Mutating a nanobody against an SCP2 domain-containing protein

The target was an SCP2 domain-containing protein from Alphaproteobacteria: MFLKLVEKDERRETLSEMARYLNTNFIISTIDTEYLVNIEKGSVTTVQEGPFVMPSYNFKLTAPKDEWLKFLQPIPQPGSHDIIAMLRRKVLKFDGDLHPLMSHLLYFKLLLASLRPQEKEI

The starting nanobody, numbered sequentially along its chain, was: QVQLQESGGGLVQPGGSLRLSCAASGDVSKIDILGWYRQSPGKQRELVATILTFMPPNHVYSVKGRFTISRENAKNAWYLQMNSLKPEDTGVYYCHAYSTDYGDSWGQGTQVTVSS

The predicted pose of the binder on its target:
């Protein structure tokens, strides 16, 4: 589901400039499955699928798999379109050191949205 | 949508203080995130401080301990208190609001210059 973050994509290639000084790692959790994402200088360098034993990470985003699938629709419904909307609905949780996320919030929102299929890919 | 207007920038000596104000108008009830960014010459815009409006009031994020963000809900305004200012704090300061319904909104920016 999230392994594609490391693949080349024109939407992601332009994002690195807005986060040139961002070096962090974080977990995306579907509850049953975890993905460890590493970012260097605003670029995703690796994505690893769990399970993990005591992984090192800065923060974690947790939501049920079906909520992530709603978010990842080509044109998601209001309330599922944005991680902040998901947090407000309490279906997504933030854990850990939130400073990297909050300091680059637009970057992370656009990064995760870049996994959506383009309309022409249907 | 919302419209944002900053005020309170200016010239200050090192060690001084400034208080920036952001006044919001329009559909202010839908603001989910509010805060302050800055841009120094030759650098990218960076977060200074932010509040998630749907979290408890003590859930604020600030990059510098010398800077404190506060909100005055009755006036649809938020503030950045900047203390012990240093030359490296020089830049244009922007207030920011985000809504899941209409996206990001930015003010025009206010110049802060810290120089002897």
């Amino acid at each position: 589901m999230f392994l594609k973050l490391v693949e080349k994509d024109e939407r992601r290639e332009t994002l690195s400039e807005m986060a040139r000084y961002l070096n962090t790692n974080f977990i995306i959790s579907t509850i049953d499955t975890e993905y460890l994402v590493n970012i260097e200088k605003g670029s995703v360098t690796t994505v690893q699928e769990g399970p993990f034993v005591m992984p090192s990470y800065n923060f974690k985003l947790t939501a049920p798999k079906d909520e992530w699938l709603k978010f990842l629709q080509p044109i998601p419904q209001p309330g599922s379109h944005d991680i902040i909307a998901m947090l407000r609905r309490k279906v997504l949780k933030f854990d850990g050191d939130l400073h990297p996320l909050m300091s680059h919030l637009l970057y992370f929102k656009l990064l995760l949205a870049s996994l959506r299929p383009q309309e022409k890919e249907i | 949508q919302v419209q944002l207007q900053e005020s309170g920038g200016g010239l200050v000596q090192p060690g001084g203080s400034l208080r920036l104000s952001c006044a919001a108008s329009g559909d202010v009830s839908k603001i989910d995130i509010l805060g302050w960014y800055r841009q120094s010459p030759g650098k990218q815009r960076e977060l200074v401080a932010t509040i998630l409006t749907f979290m408890p009031p003590n859930h604020v994020y600030s990059v510098k301990g010398r800077f404190t963000i506060s909100r005055e809900n009755a006036k649809n305004a938020w503030y950045l208190q900047m203390n012990s200012l240093k030359p490296e704090d020089t830049g244009v300061y922007y207030c920011h609001a985000y809504s899941t319904d209409y996206g990001d909104s930015w003010g025009q920016g206010t110049q802060v210059t810290v120089s002897s």

All structures and binding effects here were model predictions, and experiments might show otherwise.

The model said that mutating the binder's leucine 52 to phenylalanine, in CDR2, strengthened the interface. Leu52 had rested against the target's Met102, whereas Phe52 reached the target's Leu87 and Leu98. The larger ring probably filled the space between these hydrophobic helix residues better. Other contacts shifted too, including a new hydrogen bond from the binder's Tyr61 to the target's Asp97. This candidate became the current lead.

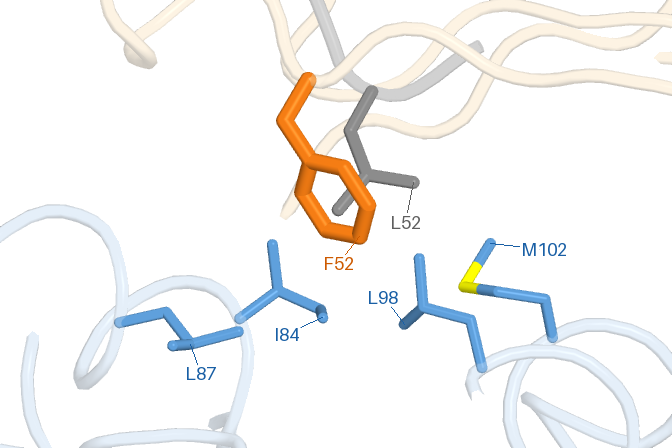
Leucine 52 to phenylalanine near the target's Ile84, Leu87, Leu98 and Met102, with the old side chain gray, the new one orange and target residues blue. The close-ups each come from a single predicted structure, whose polar contacts are dashed; the text goes by what most predictions agree on, which may be fewer bonds.

For threonine 50 to valine, also in CDR2, the predicted advantage in binding went to the variant. Both side chains only grazed the target's Leu98 and Met102, so the contacts did not explain the gain. Replacing a hydroxyl with a methyl may have suited those nonpolar neighbors. Val50 joined Phe52 in the current lead.

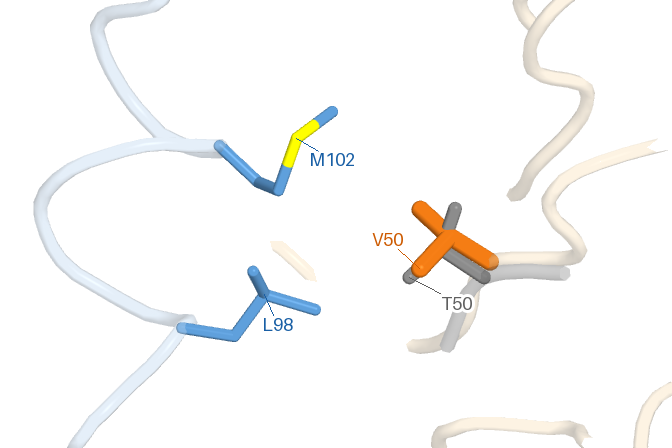
Threonine 50 to valine beside the target's Leu98 and Met102.

My guess from the prediction was that tyrosine 98 to leucine, in CDR3, greatly weakened binding. The binder's Tyr98 had hydrogen-bonded to the target's Asp82 and Lys109 and lain against Asp82, Ile84 and Leu105. Leucine, shorter and unable to form side-chain hydrogen bonds, merely brushed Leu105 and Lys109. Those losses seemed costly in this lead, which kept its tyrosine.

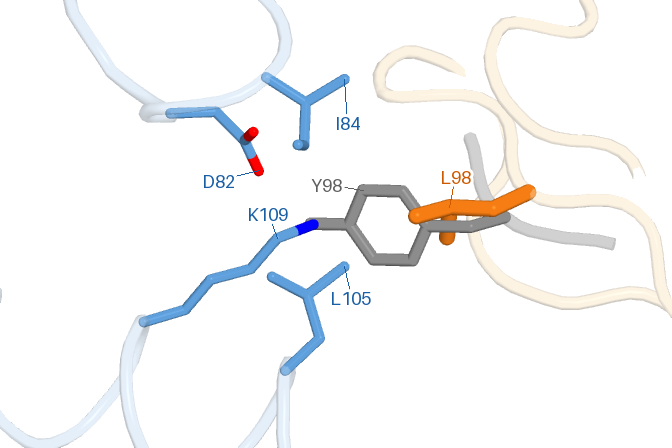
Tyrosine 98 to leucine with the target's Asp82, Ile84, Leu105 and Lys109.

Isoleucine 33 to valine, in CDR1, yielded a binder predicted to grip about as firmly as the current lead. Ile33 had pressed against the target's Ile84 and Met102, which valine, a carbon shorter, only skimmed. A new backbone hydrogen bond between the binder's Leu47 and the target's Ser103 may have offset that. The mutation was not kept.

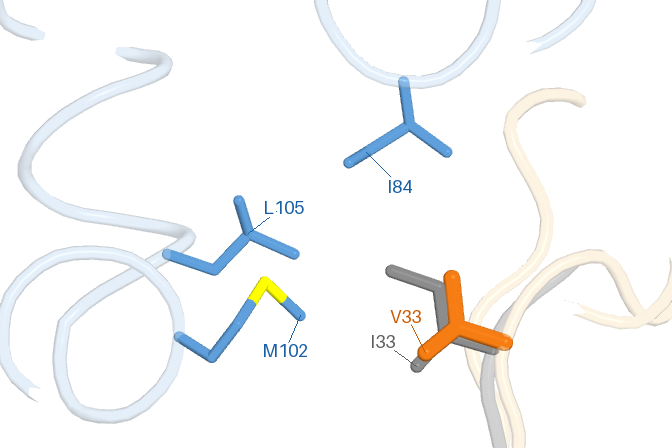
Isoleucine 33 to valine near the target's Ile84, Met102 and Leu105.

According to the model, valine 50 to phenylalanine left the strength of the interface about the same. The ring settled against the target's Leu98 and Met102, which valine had hardly reached. The binder's Phe52 also picked up the target's Phe94, while its Leu47 lost the target's His99. There was evidently room for a ring, but no net benefit here, and Val50 stayed.

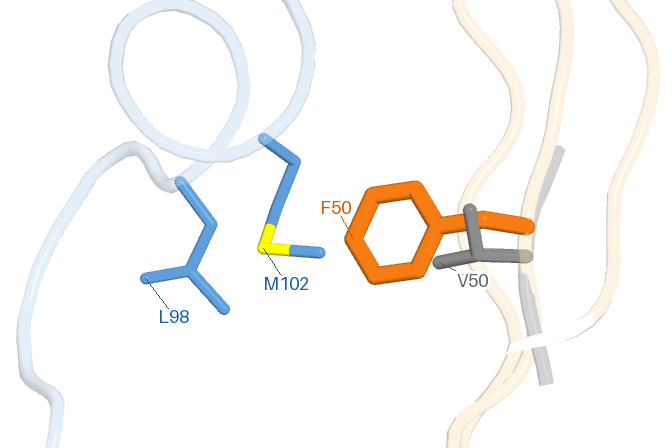
Valine 50 to phenylalanine beside the target's Leu98 and Met102.

With isoleucine 33 to valine and phenylalanine 52 to leucine together, the current lead held a large predicted advantage. Val33 maintained contact with the target's Ile84 and Met102. Leu52 lay against the target's Leu98 and Met102 but gave up Leu87. Since Val33 alone had been neutral, I suspected the missing ring. Neither mutation was carried forward.

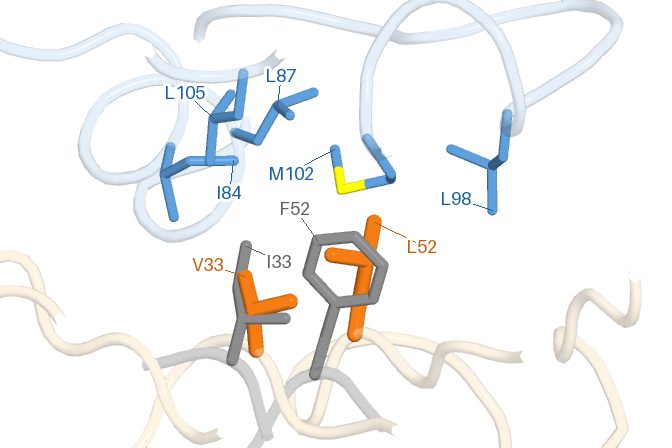
Isoleucine 33 to valine and phenylalanine 52 to leucine among the target's Ile84, Leu87, Leu98, Met102 and Leu105.

Going by the model, my guess was that phenylalanine 52 to leucine alone made binding much weaker. The side chain lost the target's Leu87 and only glanced off Leu98 and Met102, and the binder's Tyr98 came away from the target's Leu105. This reversion was therefore enough to account for the preceding drop. Phe52 remained.

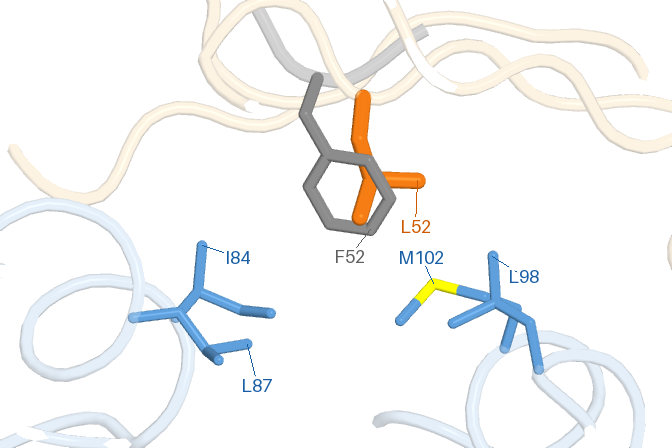
Phenylalanine 52 to leucine with the target's Ile84, Leu87, Leu98 and Met102.

Phenylalanine 52 to valine gave a binder expected to hold the target far less firmly. Like leucine, valine missed the target's Leu87 and made only faint contact with Leu98 and Met102. Hydrophobicity alone seemed insufficient without the reach of the ring, and the lead was unchanged.

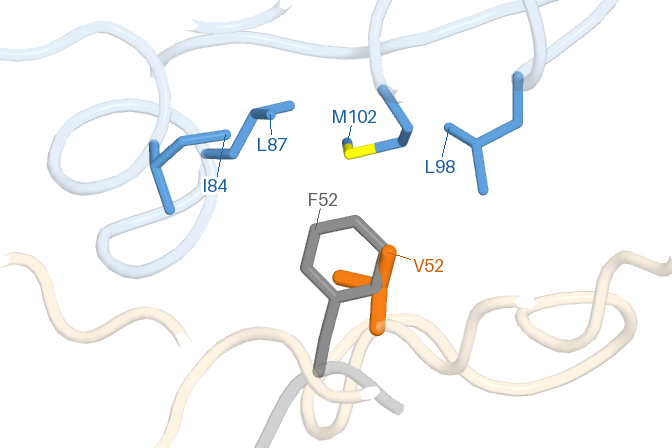
Phenylalanine 52 to valine near the target's Ile84, Leu87, Leu98 and Met102.

The model said that aspartate 32 to asparagine, in CDR1, left binding essentially intact. Asp32 had formed a salt bridge with the target's Arg88, while the neutral amide only brushed Arg88 and Ile84. The charge pair apparently contributed little, as can happen when water competes for both partners. The lead retained Asp32.

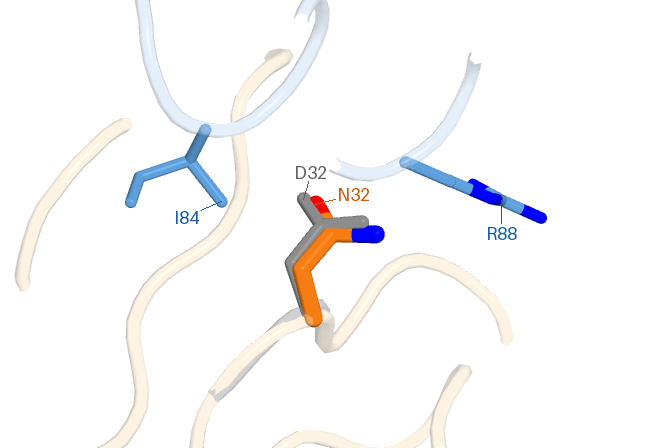
Aspartate 32 to asparagine beside the target's Ile84 and Arg88.

Tyrosine 98 to phenylalanine, set against the current lead, came out far behind in predicted binding. Without the hydroxyl, the hydrogen bonds to the target's Asp82 and Lys109 disappeared, and the ring touched only Ile84. The binder's Thr100 also lost its backbone hydrogen bond to the target's His81 and its contact with Asp82. In this lead, the hydroxyl probably helped seat CDR3. Tyr98 stayed.

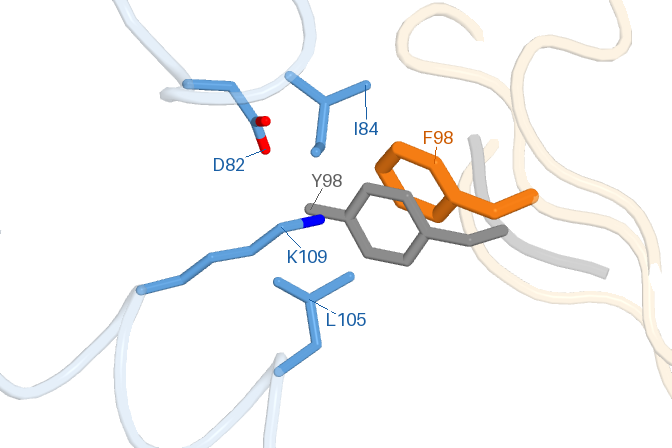
Tyrosine 98 to phenylalanine with the target's Asp82, Ile84, Leu105 and Lys109.

My reading of the prediction was that phenylalanine 54 to asparagine in CDR2, combined with threonine 100 to valine in CDR3, sharply weakened binding. Asn54 still met the target's Leu87 and Arg88 but lost Ile84. Val100 kept the target's Ile84 and Ala85, yet lost Asp82 and the hydrogen bonds to His81 and Arg88. The binder's framework Tyr37 also lost its hydrogen bond to the backbone of the target's Met102. The cost could not be assigned to either mutation, and both were dropped.

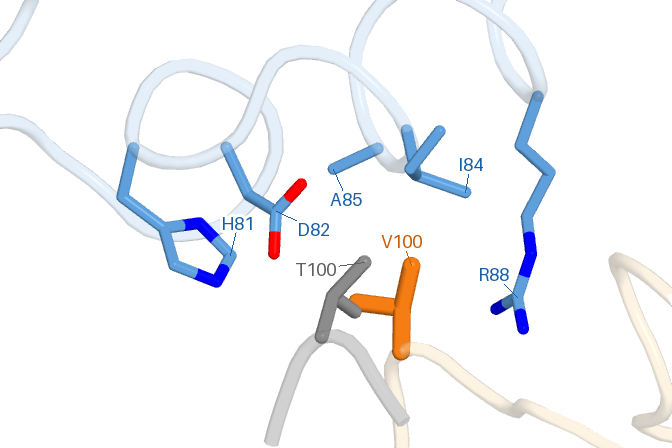
Threonine 100 to valine near the target's His81, Asp82, Ile84, Ala85 and Arg88.

Phenylalanine 54 to tyrosine produced a binder with a much looser predicted grip. Tyr54 stayed against the target's Leu87 and Arg88 but left Ile84, and the binder's Thr100 lost its hold on the target's Asp82 and Arg88. The added hydroxyl may have displaced the ring from a nonpolar spot and disturbed its neighbors. Phe54 was retained.

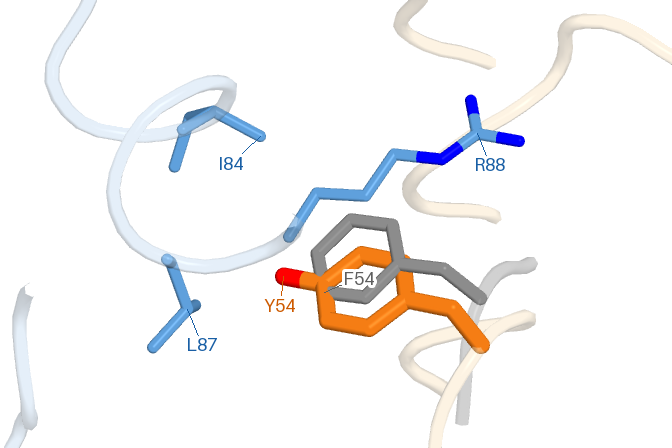
Phenylalanine 54 to tyrosine beside the target's Ile84, Leu87 and Arg88.

The model indicated that phenylalanine 52 to leucine, paired with threonine 100 to serine, weakened the interface. Leu52 traded the target's Leu87 and Leu98 for Met102. Ser100 preserved the backbone hydrogen bond to the target's His81 and the contacts with Asp82 and Ala85, but lost Ile84 and Arg88. The drop was milder than with Leu52 alone, which the contacts did not explain. Neither mutation was kept.

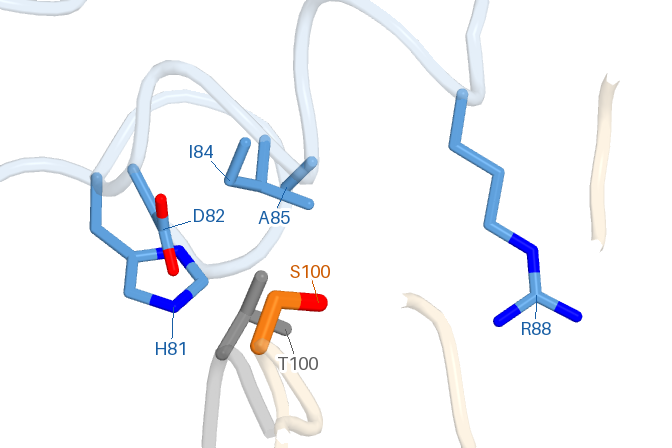
Threonine 100 to serine with the target's His81, Asp82, Ile84, Ala85 and Arg88.

For phenylalanine 52 to tyrosine, predicted binding favored the current lead by a wide margin. The model could not place this variant reliably, so its contacts could not be read. Phe52 had sat against the target's Leu87 and Leu98, where a hydroxyl might have been crowded or buried without a partner. The lead stood.

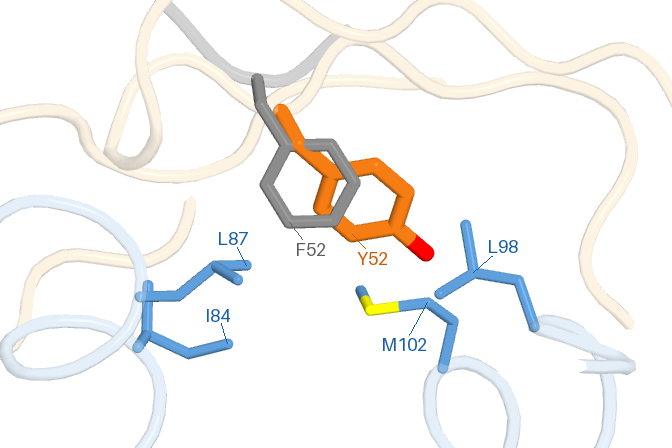
Phenylalanine 52 to tyrosine, laid onto the current lead's pose, near the target's Ile84, Leu87, Leu98 and Met102.

My guess, based on the model, was that isoleucine 33 to valine together with valine 50 to phenylalanine strengthened binding. Val33 kept the target's Met102 and exchanged Ile84 for Leu105. Phe50 covered the target's Leu98 and Met102, while Phe52 left Leu98. New backbone hydrogen bonds linked the binder's Leu47 to the target's His99 and its Thr100 to the target's Lys109, though Tyr98 lost its own bond to that lysine. Each mutation had been neutral alone, so the gain belonged to the pair, perhaps because the smaller residue let the ring settle. This became the current lead.

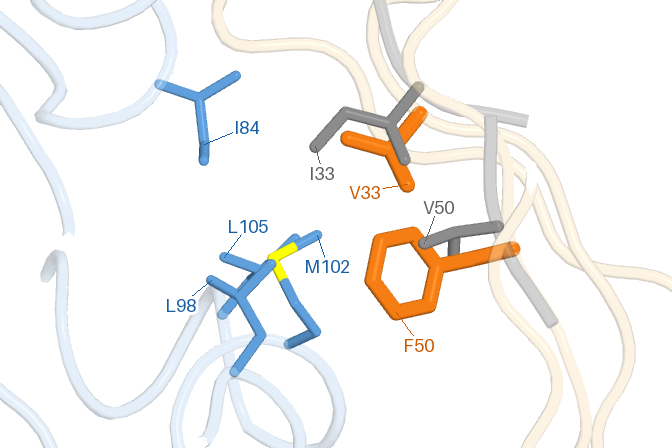
Isoleucine 33 to valine and valine 50 to phenylalanine among the target's Ile84, Leu98, Met102 and Leu105.

Tyrosine 98 to valine yielded a binder predicted to hold on about as firmly as the current lead. Tyr98 had hydrogen-bonded to the target's Asp82 and leaned on Leu105, whereas valine only grazed Leu105 and Lys109. The binder's Asp32 and Val63 gained contact with the target's Ile84 and His99, respectively. Given the earlier losses with leucine and phenylalanine, this lead may have depended less on tyrosine, though valine had not been tried before. Tyr98 stayed.

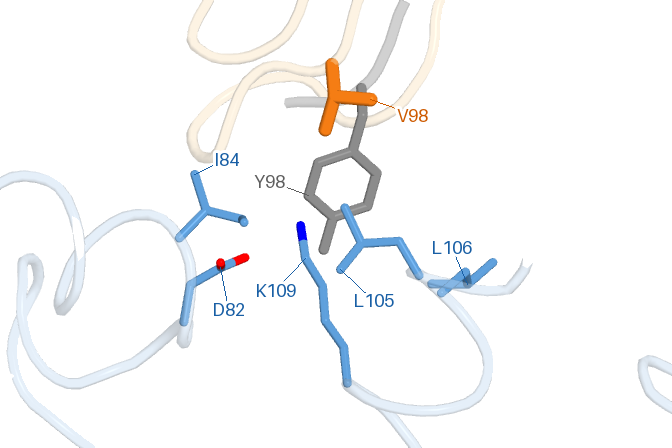
Tyrosine 98 to valine with the target's Asp82, Ile84, Leu105, Leu106 and Lys109.

The model said that valine 33 to arginine plus tyrosine 98 to asparagine badly weakened the interface. Arg33 kept the target's Met102 but lost Leu105, and Asn98 made no lasting contact. The binder's Tyr37, Leu47 and Thr100 lost hydrogen bonds to the target's Met102, His99 and His81, respectively. A charge and an amide probably suited this largely nonpolar patch poorly, but their effects could not be separated. Both were discarded.

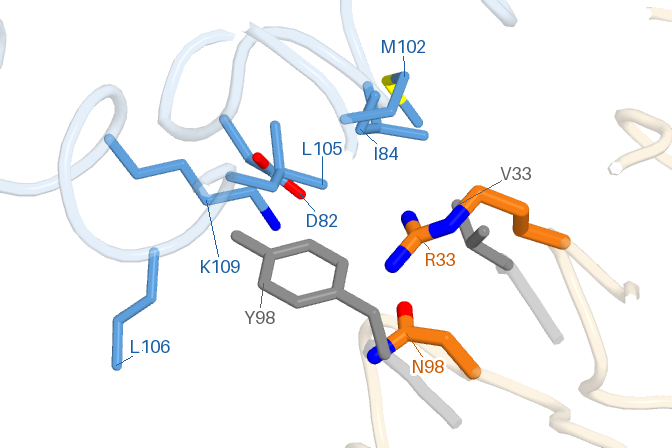
Valine 33 to arginine and tyrosine 98 to asparagine near the target's Asp82, Ile84, Met102, Leu105 and Lys109.

Threonine 100 to serine versus the current lead was roughly a tie in predicted binding. Serine lost the target's Ile84 and Ala85 but preserved the Asp82 contact and the backbone hydrogen bonds to His81 and Lys109. The binder's Asp101 added a hydrogen bond to the target's His81. Threonine's methyl seemed dispensable here, and the lead was unchanged.

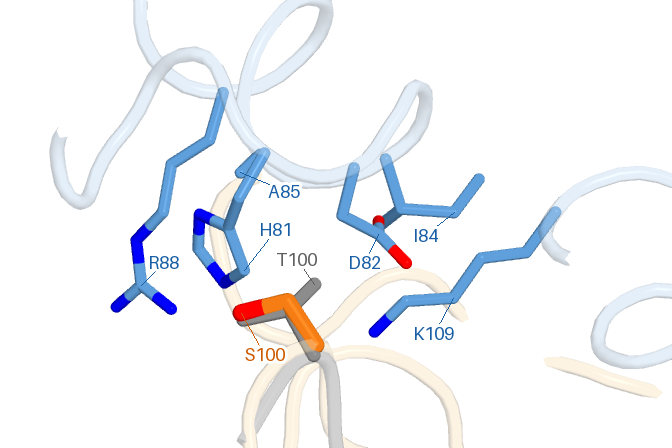
Threonine 100 to serine beside the target's His81, Asp82, Ile84, Ala85, Arg88 and Lys109.

The best design overall carried isoleucine 33 to valine, threonine 50 to phenylalanine and leucine 52 to phenylalanine. It was predicted to bind far better than the start, with a confidently modelled interface. Its sequence was: QVQLQESGGGLVQPGGSLRLSCAASGDVSKIDVLGWYRQSPGKQRELVAFIFTFMPPNHVYSVKGRFTISRENAKNAWYLQMNSLKPEDTGVYYCHAYSTDYGDSWGQGTQVTVSS

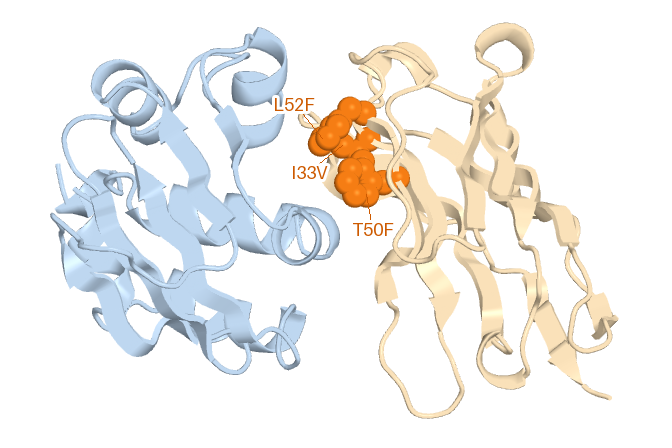
The whole final complex, with the target pale blue, the binder pale orange and the side chains that differ from the start as orange spheres.

Overall, the predictions favored covering the target's hydrophobic helix residues Ile84, Leu87, Leu98, Met102 and Leu105 with well-fitted nonpolar side chains. In the binder, phenylalanine was preferred at positions 52 and 54, both against the target's Leu87. Position 50 did better with valine than threonine, and better still with phenylalanine when valine occupied position 33. The framework's Tyr37, Gln44 and Leu47 also contributed contacts, but were never varied.

At the target's His81, Asp82 and Lys109, the predictions favored hydrogen bonding from CDR3. Tyrosine was the safest choice at binder position 98, although the final design tolerated valine. Threonine or serine served at position 100, and the salt bridge from the binder's Asp32 appeared optional. The predictions argued against smaller aliphatic residues at 52, tyrosine at 52 or 54, and leucine or phenylalanine at 98, at least in the earlier lead. They also disfavored Asn54 with Val100 and Arg33 with Asn98, each tested only as a pair.